How does a protein grip a surface where acidic side chains sit right beside greasy ones? Covering the greasy patches is favorable, but a carboxylate that loses its water needs another partner. This is the problem posed to a nanobody by a site on a DUF6894 domain-containing protein from Bradyrhizobium. The structures here, and every gain or loss in binding, are computed predictions that no measurement has confirmed.

Target sequence: MMIRYFFDIRDDQELYPDEDGIEFSTQREAEMEAAHTLAGLARDLAGQEDRPDVAVEVRTEAGRLFQAALIFEANRSK

Starting nanobody: DVQLVESGGGLVQPGGSLRLSCAASGFVNRYAVFGWFRQAPGKEREFIGAIYLIGDSTYYADSEQGRFTISRDNSKNTLYLQMNSLRPEDTAVYYCAKNKVPLVGRFKAENFKYWGQGTLVTVSS

Co-folded model of the target and the binder:
């Protein structure tokens, strides 16, 4: 049975919703897709002056399932 | 809603060069990915390469031999495909497209939502 998973991107500033989604037969596949997507974002963000925290938030029609996030935690609270 | 318009196609002799343009209008977020595809008569659309707006990172199909270069201007509204050392087998309609979702290494046509009308490149020997 195929289920449609939506891969939203969230950074410090905004949510960028996935309005189309991708069908997978298992949640494991969606987890791998989220991880691969986050890895690509991390690679591309590494060269930027502005490096926001970024998450790939995964949901279905039933609601939120999980997220994969890159947190660049500097010692800002010093 | 995104609109894409390709231009710059035409007739060129083997060994020649062309630069195709893709004008993008409408809302495009910083995480967008644009791709170039082509379709020769009787064949399926073939992925050429992609550019990620964040960082201007480029990725080319494994079959590419370094003859094509993807770039973008500073305005972020126009993408280019520079094609060099053209051969008759490069004859095709060339399309630009924008992704549905940012999929690393998954540059199949089904993963792109918005498409231009295409621009014809004819390489005549």
């Amino acid at each position: 049975m195929m289920i449609r998973y939506f891969f939203d991107i969230r950074d410090d500033q905004e949510l960028y919703p996935d309005e189309d989604g991708i069908e997978f037969s298992t949640q494991r596949e969606a987890e791998m897709e989220a991880a691969h997507t986050l890895a690509g974002l991390a690679r591309d963000l590494a060269g930027q002056e502005d490096r926001p925290d970024v998450a790939v938030e995964v949901r279905t029609e039933a609601g939120r399932l999980f997220q994969a996030a890159l947190i660049f935690e500097a010692n800002r609270s010093k | 809603d995104v609109q894409l318009v390709e231009s710059g196609g035409g007739l060129v002799q083997p060994g020649g060069s062309l630069r195709l343009s893709c004008a993008a209008s409408g809302f495009v977020n910083r995480y967008a990915v644009f791709g170039w595809f082509r379709q020769a008569p009787g064949k399926e659309r073939e992925f050429i390469g992609a550019i990620y707006l964040i960082g201007d990172s480029t990725y080319y199909a494994d079959s590419e031999q370094g003859r094509f270069t993807i770039s973008r201007d500073n305005s972020k509204n126009t993408l280019y495909l520079q094609m060099n050392s053209l051969r008759p087998e490069d004859t095709a309609v060339y399309y630009c497209a924008k992704n549905k979702v940012p999929l690393v290494g998954r540059f199949k046509a089904e993963n792109f939502k918005y498409w231009g009308q295409g621009t014809l490149v004819t390489v005549s020997s």

Numbering runs sequentially along each chain and follows no antibody scheme. Residues belong to the nanobody unless marked as the target's. Each trial mutates the reference, the best design so far, beginning with the starting nanobody.

## Trial 1: CDR2 and CDR3 together

What happens when I54K+L103K+K113H puts lysines at two hydrophobic positions and trades another lysine for histidine?

Prediction: The variant underperforms the reference in silico. In the reference, I54 rests against target D44 and L45, L103 against target E33, and K113 pairs with target D20. The variant has no reliable binding pose, so no single mutation can be blamed.

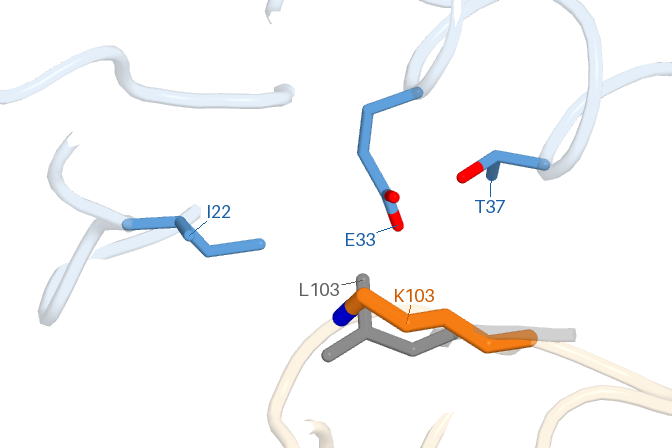
L103K near target I22, E33 and T37, with the old side chain gray, the new one orange and target residues blue. Here and below, any dashes link polar atoms that lie close in one sampled model; a bond that most other predictions lack is treated as absent in the text.

## Trial 2: Tryptophan at 113

Can CDR3 accommodate K113W?

Prediction: This is expected to be a weaker binder. K113 forms a salt bridge with target D20, whereas the tryptophan variant cannot be placed with confidence. A bulky indole may fit poorly beside this acidic loop.

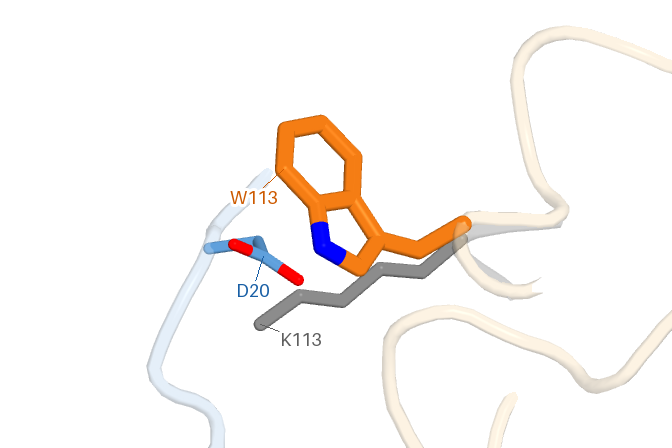
K113W beside target D20, overlaid on the reference pose.

## Trial 3: Alanine at 102

What does P102A do by removing a proline ring from CDR3?

Prediction: It performs about level with the reference in silico and is not kept. Alanine retains proline's contact with target I9 and adds target F7. Elsewhere, R30 loses its salt bridge to target D50 and K100 approaches the like-charged target R4, so gains and losses may cancel.

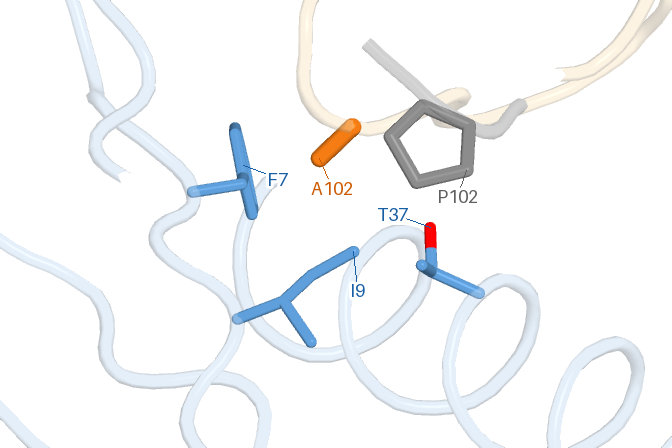
P102A with target F7, I9 and T37.

## Trial 4: CDR1 and CDR2 together

How does the nanobody fare with R30N+Y31N+S57D?

Prediction: It underperforms in silico. The reference pairs R30 with target D50, sets Y31 among target I9, D11, Y16 and L41, and hydrogen-bonds S57 to target D44. The mutations remove a positive charge and a ring and add an acid, but no dependable pose shows which matters.

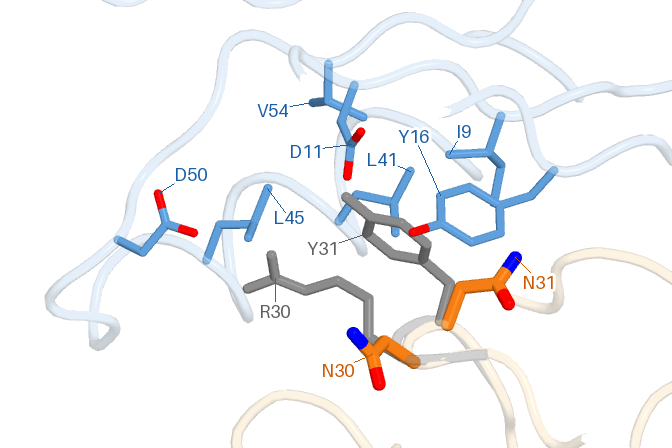
Y31N and R30N overlaid on the reference pose, near target I9, D11, Y16 and D50.

## Trial 5: Three CDR3 positions

What follows from making two hydrophobic positions polar and neutralizing a lysine, with V101T+L103K+K113N?

Prediction: The variant outperforms in silico and becomes the reference. Position 103 leaves target E33 to form a salt bridge with target D18 and lie against target I22. Position 101 shifts from target D18 to I9, while N113 still touches target D20 without a salt bridge. The new charge pair plausibly helps, though this trial cannot separate the mutations.

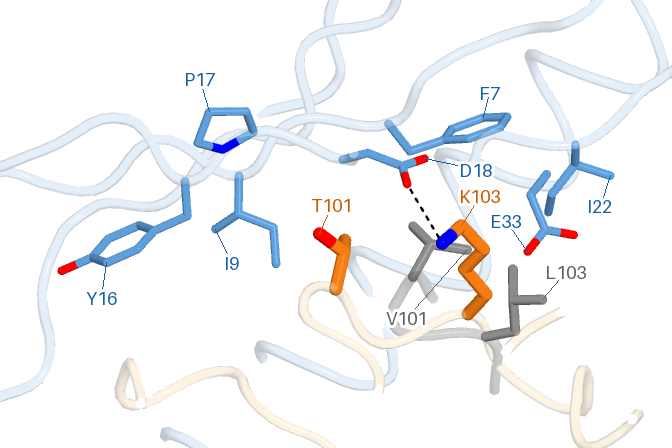
L103K and V101T with target I9, D18, I22 and E33.

## Trial 6: Glutamate at 52

How does CDR2 respond to Y52E?

Prediction: A weaker binder is expected. Y52 only grazes target D44, and glutamate brings a negative charge close to that carboxylate, which suggests repulsion. R106 also loses contact with target F24.

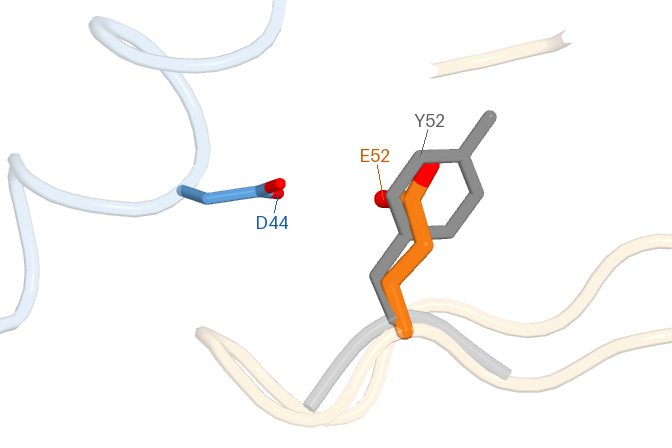
Y52E beside target D44.

## Trial 7: Lysine at 30

Does the kind of positive side chain matter in CDR1, as tested by R30K?

Prediction: Lysine underperforms arginine in silico. The salt bridge moves from target D50 to D11, and K30 leans on target Y16. K103 loses its bridge to target D18, and R106 its contact with target F24. Arginine's longer reach may support a better overall arrangement.

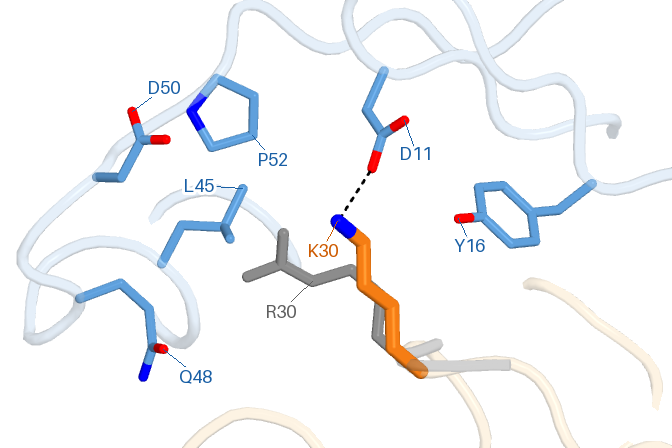
R30K with target D11, Y16 and D50.

## Trial 8: Valine at 31

Can a small hydrophobe stand in for a CDR1 aromatic, as in Y31V?

Prediction: The variant is expected to be a much weaker binder. Y31 nestles against target I9, Y16 and L41 while hydrogen-bonding to target D11. Valine has neither the reach nor the hydroxyl, which may be why no convincing pose emerges.

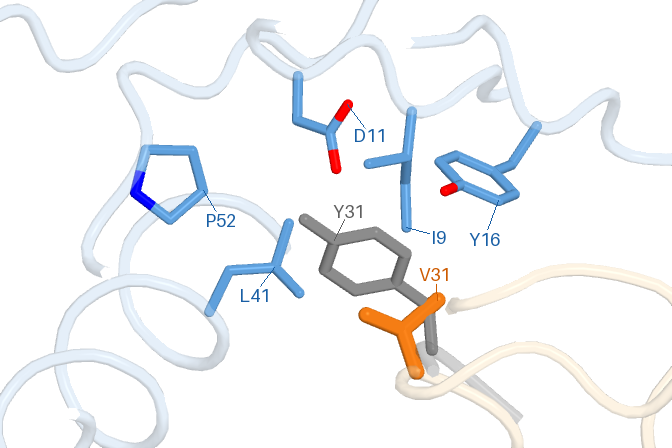
Y31V overlaid on the reference pose, with target I9, D11, Y16 and L41.

## Trial 9: Isoleucine at 29

What if N29I makes CDR1 greasier?

Prediction: It underperforms the reference in silico. Both side chains touch target Y16, while T101 loses its contact with target I9. The local contacts do not explain the decline.

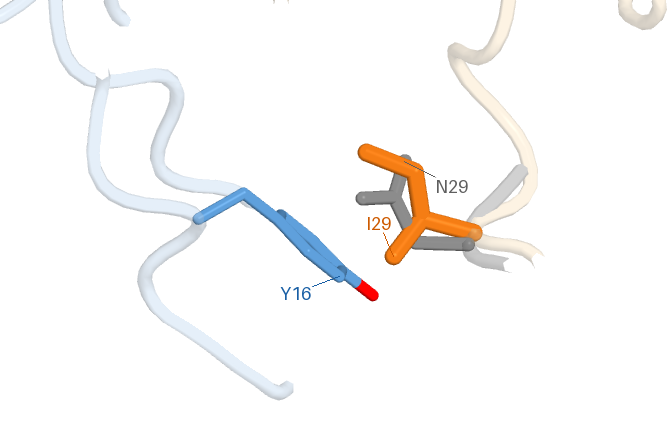
N29I beside target Y16.

## Trial 10: Histidine at 31

How does a different polar ring compare, in Y31H?

Prediction: Histidine is expected to give a weaker binder. It keeps the hydrogen bond to target D11 and the packing against target I9 and Y16, but misses target L41. R30 also switches from target D50 to D11, and I54 leaves target D44. The smaller ring seems to fill this spot incompletely.

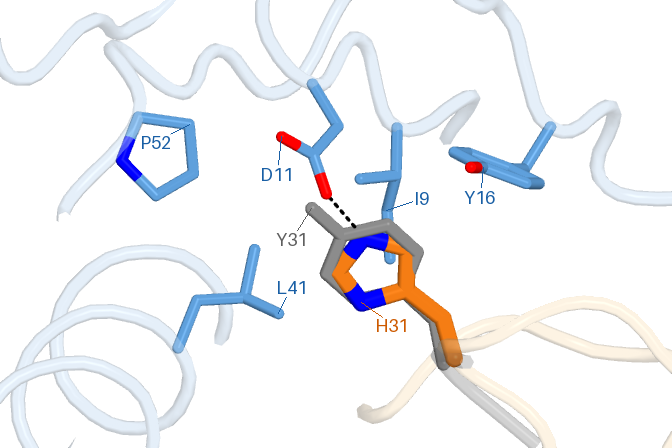
Y31H with target I9, D11, Y16 and L41.

## Trial 11: Larger side chains

What does the added bulk of N29Y+P102L+N113Y do to CDR1 and CDR3?

Prediction: The combination underperforms in silico. Y29 and Y113 keep the asparagines' partners, target Y16 and D20, and R30 gains a salt bridge to target D11. L102, however, gives up target I9 and finds no stable replacement. That loss may contribute, but it is not isolated here.

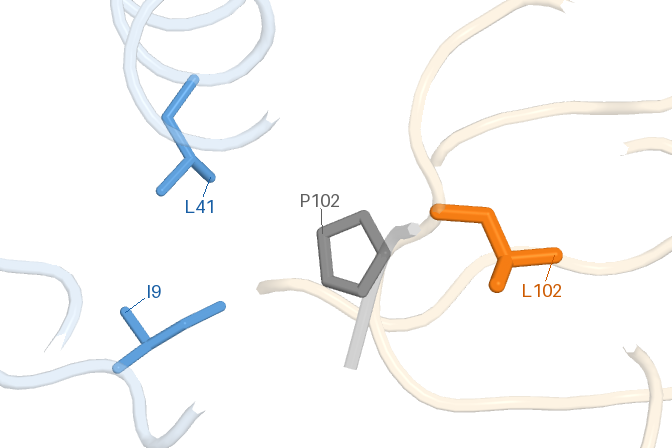
P102L with target I9 and L41.

## Trial 12: Asparagine at 31

Can an amide do the job of a phenol when Y31N is made alone?

Prediction: It underperforms by a wide margin in silico. No trustworthy pose is found. Asparagine can form hydrogen bonds, but is probably too short to span target I9, D11, Y16 and L41 as tyrosine does. Together with valine and histidine, this argues for a large ring here.

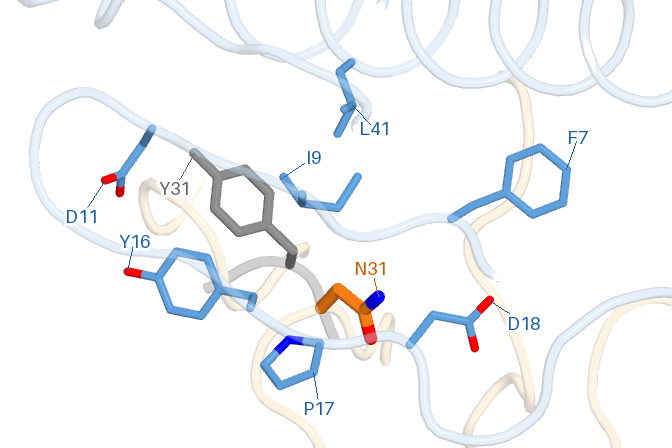
Y31N with target I9, D11, Y16 and L41.

## Trial 13: Tyrosine at 104

What happens when V104Y places a large polar ring in CDR3?

Prediction: This is expected to be a much stronger binder, and it becomes the reference. Valine touches only target H36. Tyrosine lies along the target helix over T37, G40, L41 and D44, with hydrogen bonds to target D44 and the backbone of target G40, plus a backbone hydrogen bond to target H36. Glycine's lack of a side chain probably leaves room for the ring.

Hydrogen bonds also appear from Y59 to target R43 and from N99 to target D20. I54 trades packing on target Q48 for a backbone hydrogen bond, and R106 leaves target F24.

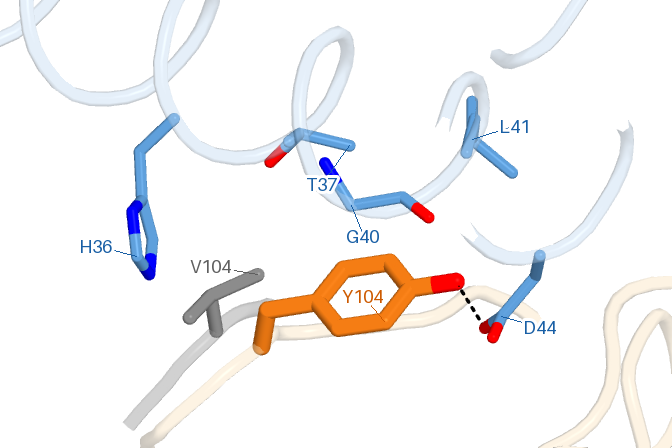
V104Y with target H36, T37, G40, L41 and D44.

## Trial 14: Alanine at 55

What is the effect of one extra methyl group in CDR2, G55A?

Prediction: The variant outperforms in silico and is carried forward. Glycine merely brushes target D44 and Q48, whereas alanine settles against that aspartate. The added packing, perhaps with a stiffer loop, appears to outweigh losing the backbone hydrogen bond between I54 and target Q48.

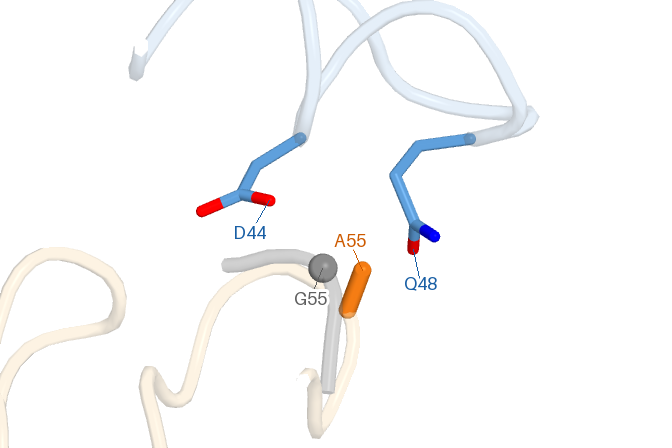
G55A with target D44 and Q48.

## Trial 15: Polar swaps in CDR3

Where does N99T+Y104H+N113D stand against this reference?

Prediction: A far weaker binder is expected. H104 touches only target T37 and G40, without tyrosine's hydrogen bonds. D113 turns a hydrogen bond with target D20 into a meeting of like charges, and T99 loses a marginal contact there. T101 and Y114 also lose links to target D18 and E19, respectively. Several of these changes probably share the blame.

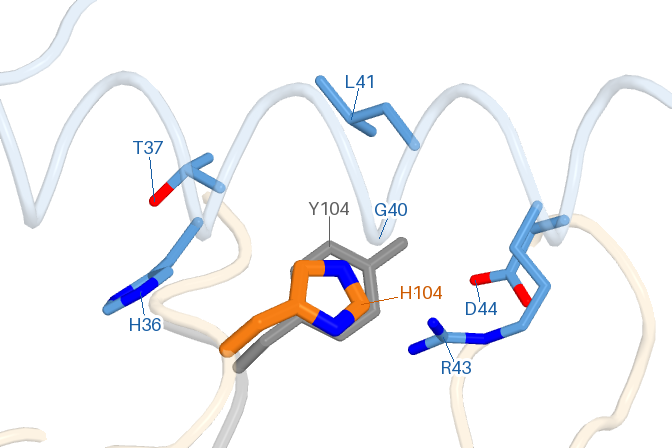
Y104H with target H36, T37, G40 and D44.

## Trial 16: Leucine at 103

What if K103L alone restores the starting leucine?

Prediction: It underperforms heavily in silico. Leucine touches target F7, I22, E33 and T37, and T101 gains a hydrogen bond to target D18. But lysine's salt bridge to that aspartate disappears, as does the hydrogen bond from Y114 to target E19. Charge pairing seems worth more here than broader packing, which supports a role for L103K in trial 5.

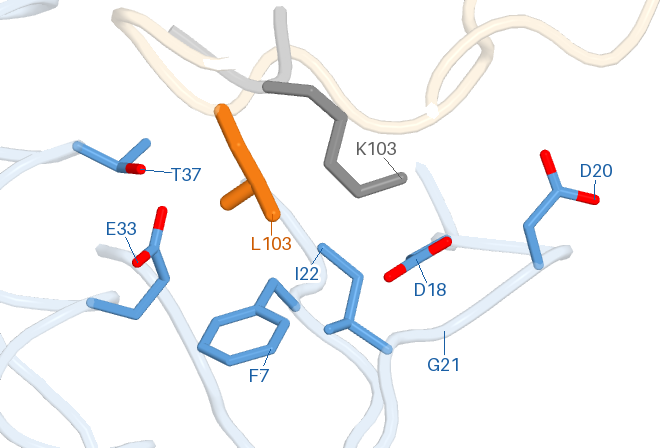
K103L with target F7, D18, I22, E33 and T37.

## Trial 17: Lysine at 113

And what if N113K restores the starting lysine?

Prediction: The two designs are about even in silico, so asparagine stays. Lysine touches target D20 without asparagine's hydrogen bond, and the starting salt bridge does not return. A positive charge appears optional here.

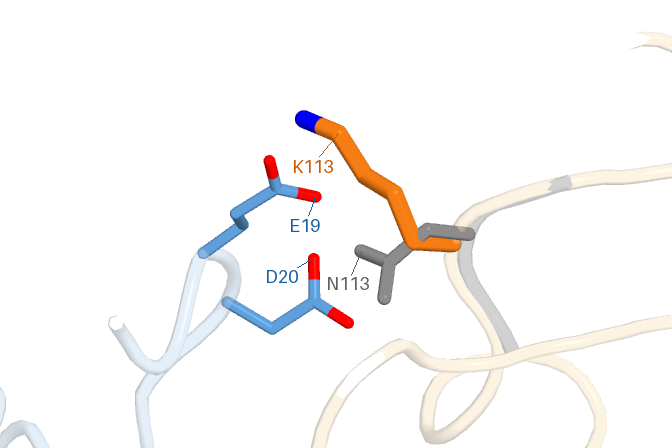
N113K with target E19 and D20.

## Trial 18: All three loops

How does Y31T+I54L+Y104S fare, with small alcohols for two tyrosines and leucine for isoleucine?

Prediction: It is expected to be a much weaker binder. The variant lacks a reliable pose. In the reference, Y31 covers target I9, D11, Y16 and L41, while I54 and Y104 meet the target helix around D44. Losing the rings is the likely cause given earlier trials, though no mutation is isolated.

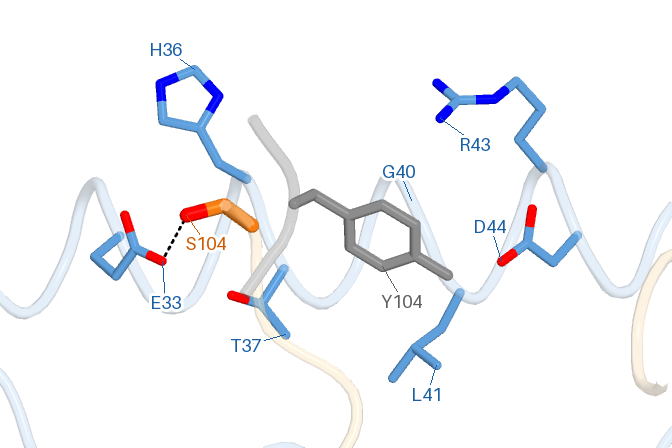
Y104S with target H36, T37, G40, L41 and D44.

## Trial 19: Neighbors in CDR3

What comes of reshaping the start of CDR3 with N99H+K100N+P102W?

Prediction: The variant underperforms in silico. H99 gains a hydrogen bond to target D20, but N100 loses lysine's salt bridge to target E19. W102 leaves target I9 for T37, G40, L41 and D44, while Y104 loses its hold on target G40 and its hydrogen bond to target H36. The two rings may compete for the same stretch of helix.

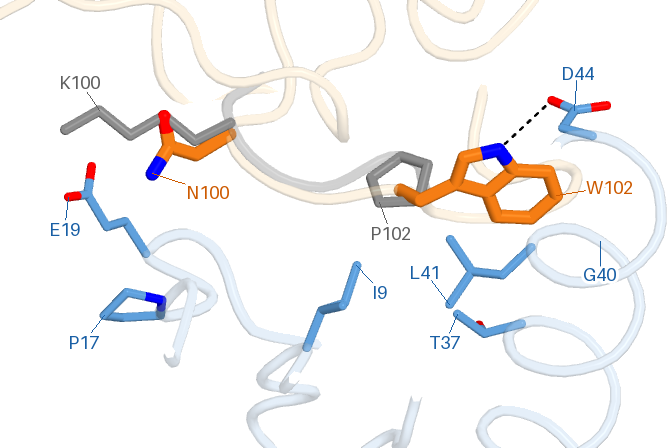
P102W and K100N with target I9, E19, T37, G40, L41 and D44.

## What this target wants

The best design carries G55A+V101T+L103K+V104Y+K113N and is expected to be a much stronger binder than the start, with a confidently modelled interface.

Final sequence: DVQLVESGGGLVQPGGSLRLSCAASGFVNRYAVFGWFRQAPGKEREFIGAIYLIADSTYYADSEQGRFTISRDNSKNTLYLQMNSLRPEDTAVYYCAKNKTPKYGRFKAENFNYWGQGTLVTVSS

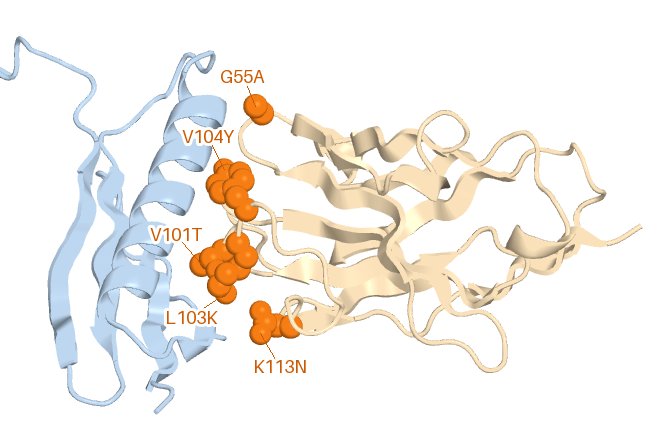
The final complex, with the target pale blue, the nanobody pale orange and side chains that differ from the start as orange spheres.

The predictions favor two tyrosines that combine packing with hydrogen bonding: Y31 against target I9, D11, Y16 and L41, and Y104 along the helix over target G40. Around them, they favor well-placed positive charges, above all K103 at target D18, along with arginine at 30 for target D50. K100 pairs with target E19, though its contribution is not isolated.

Compact side chains complete the modelled fit: alanine at 55, proline or alanine at 102, and asparagine at 29. Position 113 accepts asparagine or lysine. The predictions argue against shrinking either tyrosine, placing acids beside target D20 or D44, crowding Y104 with another large ring, or trading the salt bridge at 103 for hydrophobic contact.